User: The starting design is a 64-residue minibinder against the Lsr2-like DNA bridging protein from Ronaldovirus. How does it sit?

Target sequence, possibly a single domain: MAKKLITQTQYVDDFTNAVVPEEELKQVTVAFGGRKRALDLSEESYRLLKETMEPWLKAGSSTSRTKKQFNPRATTAENTQARKWARENGIPVSSRGVVSNAVLEQWRKATQK

Starting binder: TEVFDLGKNPEAAKKLIKALEKQVEKLRKEAEKASDEDEKKKLEKLIKIIEFIIDFLKDAIKDS

Predicted structure:
Amino acid sequence: MAKKLITQTQYVDDFTNAVVPEEELKQVTVAFGGRKRALDLSEESYRLLKETMEPWLKAGSSTSRTKKQFNPRATTAENTQARKWARENGIPVSSRGVVSNAVLEQWRKATQK
Amino acid sequence: TEVFDLGKNPEAAKKLIKALEKQVEKLRKEAEKASDEDEKKKLEKLIKIIEFIIDFLKDAIKDS
Repeated sequence: MAKKLITQTQYVDDFTNAVVPEEELKQVTVAFGGRKRALDLSEESYRLLKETMEPWLKAGSSTSRTKKQFNPRATTAENTQARKWARENGIPVSSRGVVSNAVLEQWRKATQK
Repeated sequence: TEVFDLGKNPEAAKKLIKALEKQVEKLRKEAEKASDEDEKKKLEKLIKIIEFIIDFLKDAIKDS
């Protein structure tokens, strides 16, 4: 007896157990401290989860500041501006060489907003 | 893969649990009043999602 064996990977929404097309499946991890739980969600379940958690995530879990990144090291432009600023203000600076970190910090304090 | 990081502070997690439990109560009342079966099913799905988060946080706090 010949049988036709068809092997398919089915993707299932973990909240509803509905079969979901692969292109609509979102893999999501929910984490707290060291504990993690992986979920496979339909687009609808993913959107509902995201909307439910978004106020909490926005209100204070972490990282509302990812849009603005402070560079603690001077950029190339900052180095050039700091050296000129120090010379103009009579601060001893390595105008004969390398601008020191102390001068960079003074310049940032005086001018950075 | 997207990560919803709920933090690691048990006191913050307890506040979230309380807020989510209140939201579930509201959603259950809305589902009871819904005359549209499709709307009711959407509300029940949302309740399941929120209850998962509540249970996950309760377990995580207990094990930490």

Model: All structures and outcomes here are computed, and none is measured in an experiment. The binder's short strand pairs with the target's through backbone hydrogen bonds to T29 and A31, setting binder F4 among largely hydrophobic side chains. Its first helix meets target F32 and W56. Its second lays I49, F52, I53 and F56 across a surface that includes target F15, V30, L49 and M53, flanked by the target's charged E44 and R35.

User: What does K45L do in the first trial?

Model: Binder K45, in the second helix, touches target T16 and L48 and forms a salt bridge with E44. The replacement is predicted to bind better and becomes the incumbent, the design that the next trial builds on. Leucine keeps those neighbours without the bridge, and binder K48 gains a hydrogen bond to the backbone of target F15. A compact hydrophobic group probably suits this spot more than a charge does.

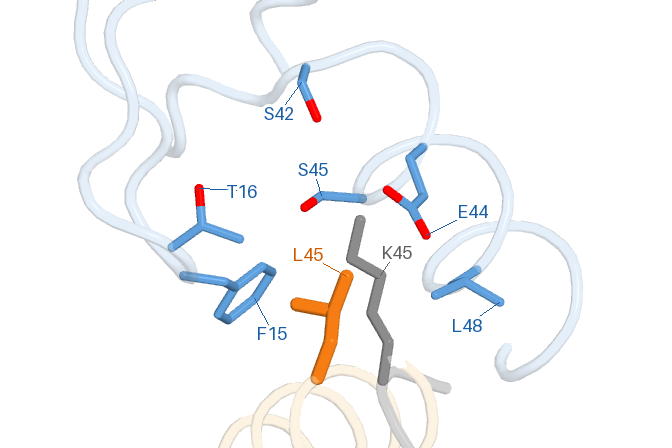
K45L near target T16, E44 and L48, with the old side chain gray, the new one orange and target residues blue. These views use one predicted model apiece and draw its polar contacts as dashes; the text counts only contacts that most of the models share.

User: What about S35T?

Model: Binder S35 lies in the loop between the helices, without lasting target contact. Predicted binding is about the same, so the incumbent stays. Threonine does not engage the target either.

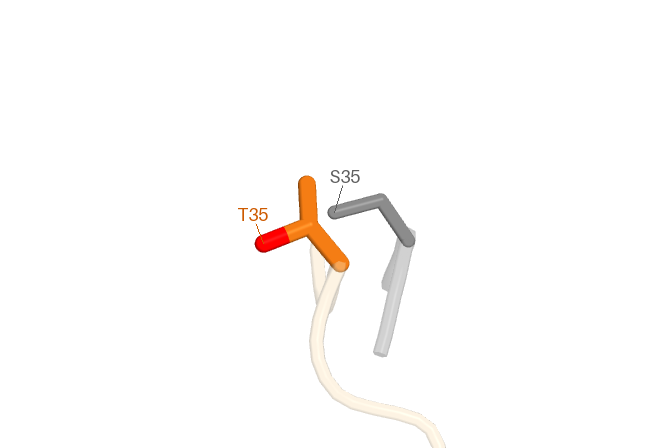
S35T, with no target residue near enough to show.

User: And K22R?

Model: Binder K22, in the first helix, has no steady partner on the target. The variant performs much like the incumbent in silico and is set aside. Arginine finds no partner either, and binder F4 loses touch with target Y46 and M53 at no evident cost.

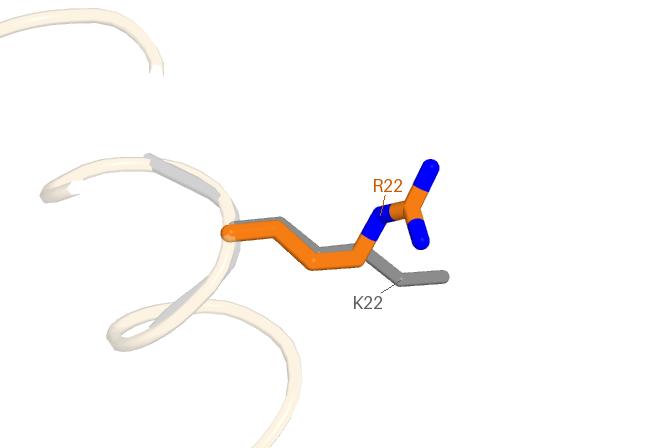
K22R, with the old binder overlaid on the new pose and no target residue in range.

User: How does E2R+F52V+F56H fare?

Model: On the strand, binder E2 hydrogen-bonds to target Q27, T29 and Y46. In the second helix, F52 covers target F15, V30, R37 and L39, while F56 spans target V30 to F32 and R35 to R37. Predicted binding is far weaker, and the set is dropped. Arginine gains a salt bridge to target E43 but nears the like-charged K26, valine only grazes its neighbours, and histidine loses target A31 and F32. Reduced hydrophobic coverage is a likely cause, though no replacement is isolated.

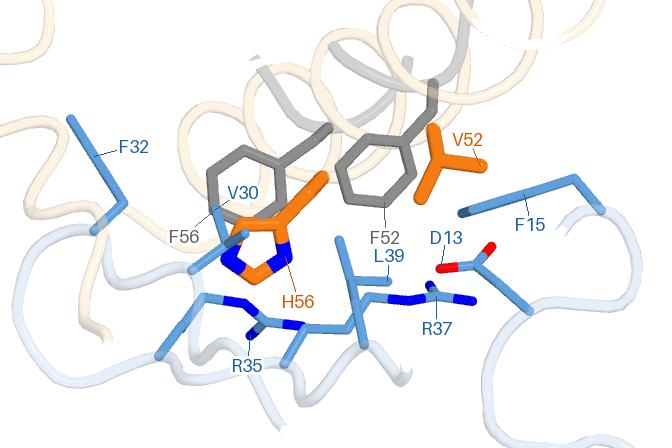
F52V+F56H among target F15, V30, F32, R35, R37 and L39.

User: What happens with K8S+K41R+I53L?

Model: Binder K8, in a loop, brushes target F32 and G33. In the second helix, K41 has no steady contact and I53 rests against target L49 and M53. This combination outperforms the incumbent in silico and takes its place. Serine and leucine keep the earlier contacts, while arginine forms a salt bridge with target E44. That pairing may help, but the credit belongs to the whole set.

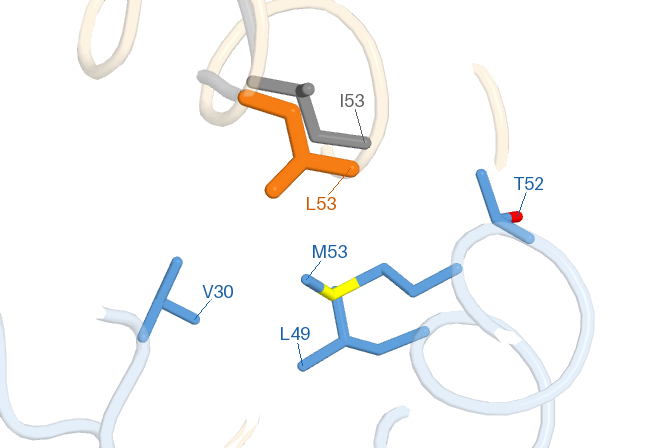
I53L beside target V30, L49, T52 and M53.

User: And L45M?

Model: Binder L45 lies against target T16, E44 and L48. The variant is predicted to bind worse, so leucine stays. Methionine reaches the same residues plus target S45, while binder K48 loses its hydrogen bond. Since leucine also beats lysine here, the site may prefer a branched side chain to a long, flexible one.

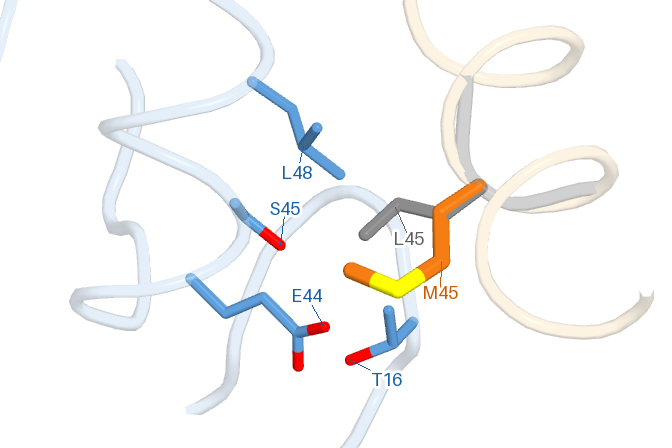
L45M near target T16, E44, S45 and L48, with the old binder overlaid on the new pose.

User: What does K48P do?

Model: Binder K48 reaches from the second helix to the backbone of target F15. The replacement underperforms in silico and is discarded. Proline scarcely meets F15 and cannot donate that hydrogen bond. It probably also strains the helix.

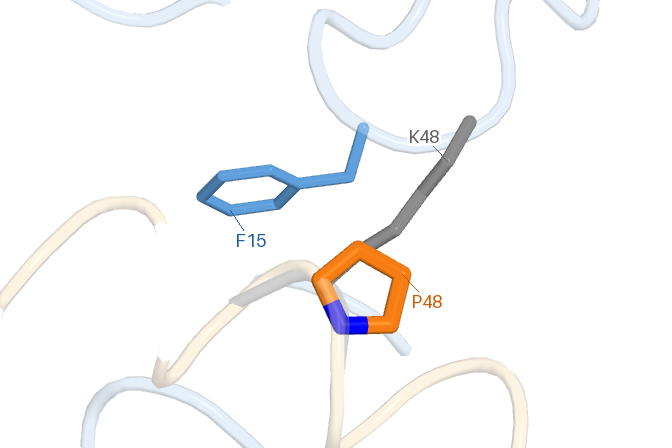
K48P next to target F15.

User: How about F56E?

Model: Binder F56 spreads its ring over target V30 to F32 and R35 to R37. Predicted binding is weaker, and phenylalanine remains. Glutamate contacts only target R37, forming a salt bridge, and binder A19 and A60 lose target W56 and R35, respectively. A charge pair apparently cannot make up for broad aromatic contact.

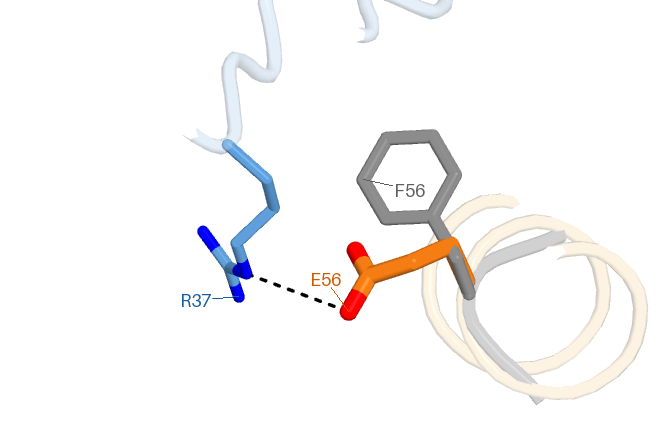
F56E by target R37, with the old binder overlaid on the new pose.

User: What comes of G7E+S8V+L57Y?

Model: In the binder's loop, G7 makes a backbone hydrogen bond with target G33, and S8 skims target F32 and G33. Binder L57, in the second helix, meets target F32. Predicted binding is essentially unchanged, and the incumbent holds. Glutamate trades the G33 bond for contact with target K58, valine stays peripheral, and tyrosine adds target M53. Binder K48 also loses its hydrogen bond, so gains and losses may cancel.

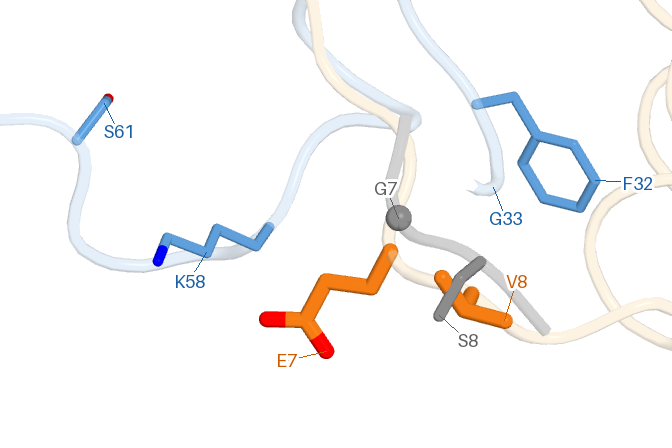
G7E+S8V with target F32, G33, K58 and S61.

User: And L6F+I49L+L57F?

Model: Binder L6, just past the strand, touches target F32 and M53 and bonds to the A31 backbone. In the second helix, I49 meets target F15, S45, L48 and L49, and binder L57 meets target F32. The set is predicted to bind worse and is not kept. Binder F6 shifts to target V30, M53, W56 and L57, binder L49 misses target L48, and binder F57 keeps the same partner. The new shapes may disturb neighbouring packing, since binder F4 and F52 both lose target V30.

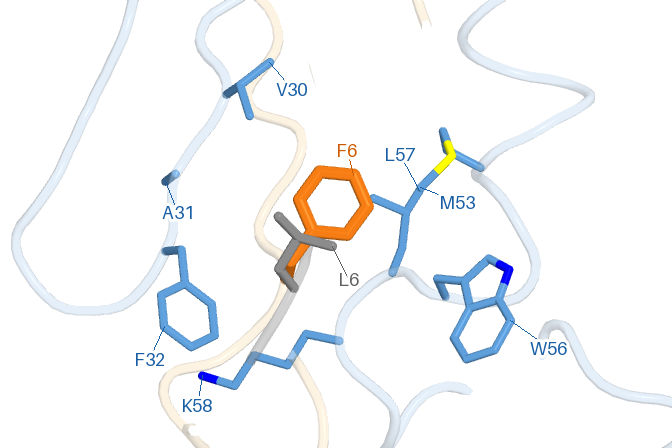
L6F among target V30, F32, M53, W56 and L57.

User: What about F4I?

Model: Binder F4 sits among target V28, V30, L49, K50 and M53. The trial comes out roughly level in silico, leaving the incumbent in place. Isoleucine retains only L49 and K50 of these, but the backbone pairing survives. Binder E2 gains a salt bridge to target K50 and a backbone bond to Q27, which may compensate.

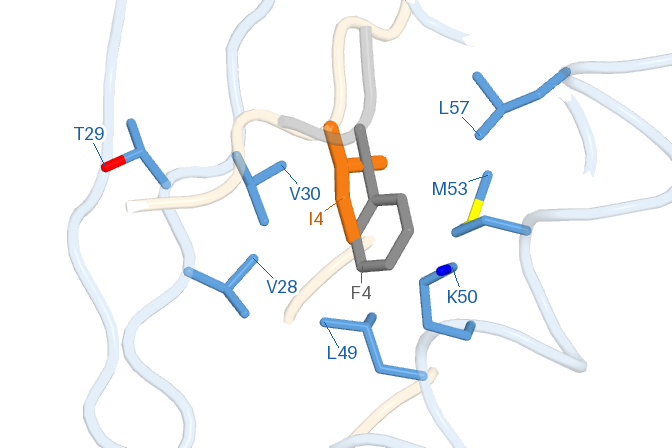
F4I near target V28, V30, L49, K50 and M53.

User: How does K48W fare?

Model: Binder K48 donates a hydrogen bond to the backbone of target F15. Predicted binding is weaker with tryptophan, so lysine stays. The ring leans on F15 without that bond. As with proline, its loss may contribute, although other trials lose it with no net penalty.

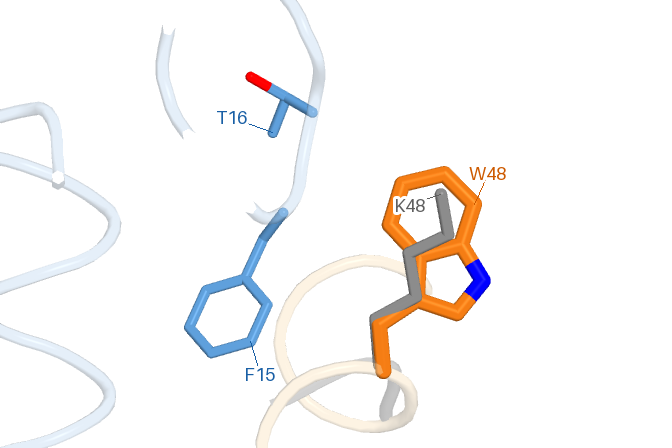
K48W beside target F15 and T16.

User: And E2D?

Model: Binder E2 pairs with the backbone of target T29, and both touches and hydrogen-bonds to target Y46. Aspartate is predicted to bind about equally well and is not adopted. It preserves these interactions and adds a backbone bond to target Q27, so the shorter acid seems sufficient.

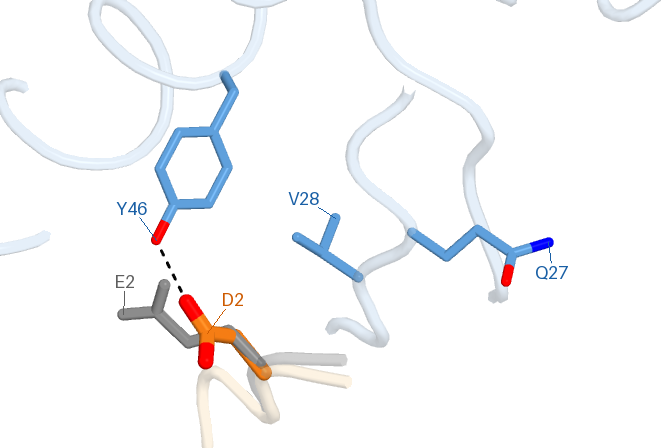
E2D near target Q27, V28 and Y46, with the old binder overlaid on the new pose.

User: What about E2M at the same position?

Model: Binder E2 again starts with its bonds to target T29 and Y46. Predicted binding hardly moves, and glutamate remains. Methionine gives up the Y46 hydrogen bond but lies against target V28 and Y46, with backbone bonds to Q27 and T29. Strand pairing probably matters more here than charge.

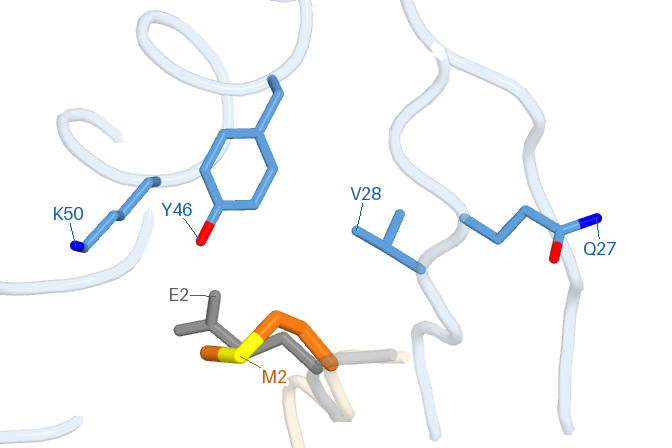
E2M with target Q27, V28, Y46 and K50.

User: What does L16M do?

Model: Binder L16, in the first helix, rests on target W56. The variant outperforms the incumbent in silico and succeeds it. Methionine keeps that partner, which binder L6 now reaches too. Its flexible, sulfur-containing chain may fit the ring more closely, though the contacts alone do not settle why.

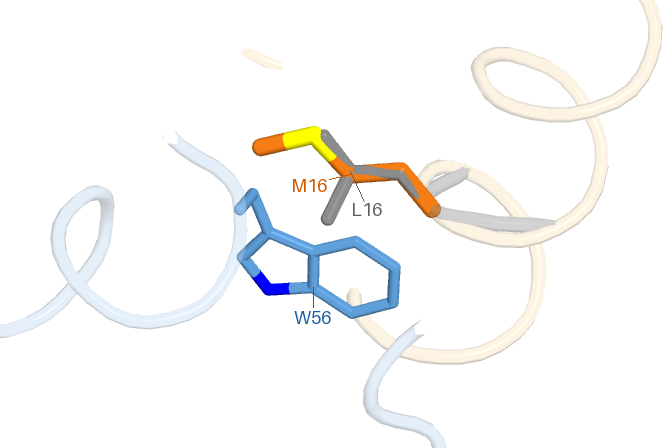
L16M against target W56, with the old binder overlaid on the new pose.

User: How about F4M+F52W+D63N?

Model: Binder F4 now touches target V28, Y46, L49, K50, M53 and L57. Binder F52 covers target F15, V30, R37 and L39, and binder D63, near the second helix's end, forms a salt bridge with target R35. Predicted binding is stronger, and the set is carried forward. Methionine keeps all but target L57, tryptophan covers the same patch, and asparagine touches target R35 while binder D59 takes over the bridge. Binder L46 gains target L48, and binder L53 loses target L49. The larger ring may fill its site better, but its share cannot be separated.

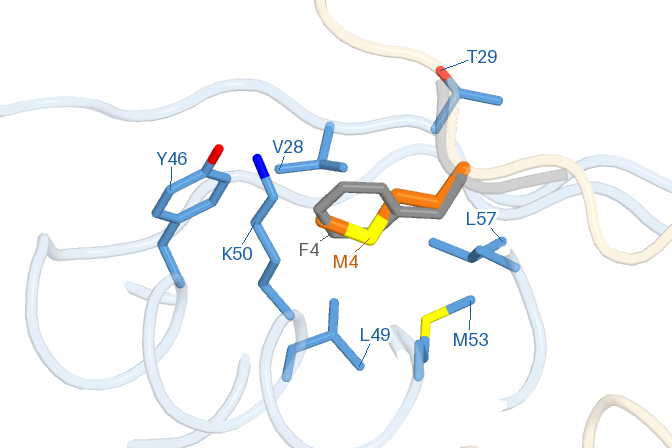
F4M among target V28, Y46, L49, K50, M53 and L57.

User: Which design is best overall?

Model: The one carrying F4M+K8S+L16M+K41R+K45L+F52W+I53L+D63N. It is predicted to bind far better than the start, with a confidently modelled interface.

Final binder: TEVMDLGSNPEAAKKMIKALEKQVEKLRKEAEKASDEDEKRKLELLIKIIEWLIDFLKDAIKNS

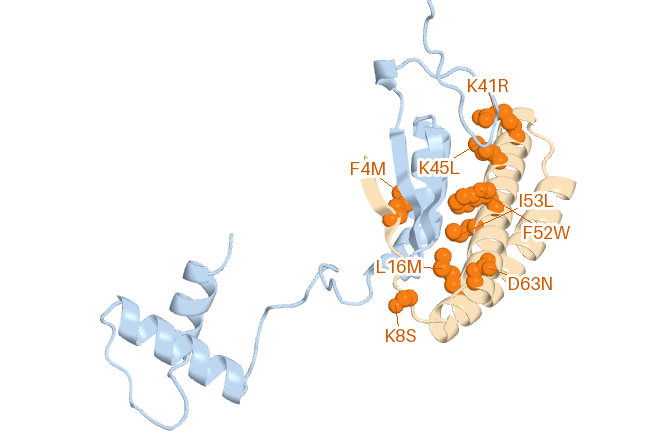
The final complex, with the target pale blue, the binder pale orange and side chains that differ from the start as orange spheres.

User: What does this target want from a binder?

Model: The predictions favor a strand paired with target Q27, T29 and A31, alongside a broad hydrophobic helical face. On the binder, that means a hydrophobic side chain at 4, methionine at 16 against target W56, leucine at 45, aliphatic residues at 6, 49 and 53, and large aromatics at 52 and 56. Around the rim, the favored design pairs binder R41 with target E44, binder D59 with target R35, and binder K48 with the backbone of target F15.

Binder positions 2, 22 and 35 tolerate the single replacements tried, without predicted gain. The predictions argue against glutamate at 56, methionine at 45, and proline or tryptophan at 48. Less certainly, because the evidence comes from combined replacements, they discourage shrinking both 52 and 56, or putting phenylalanine at 6 and 57 together with leucine at 49.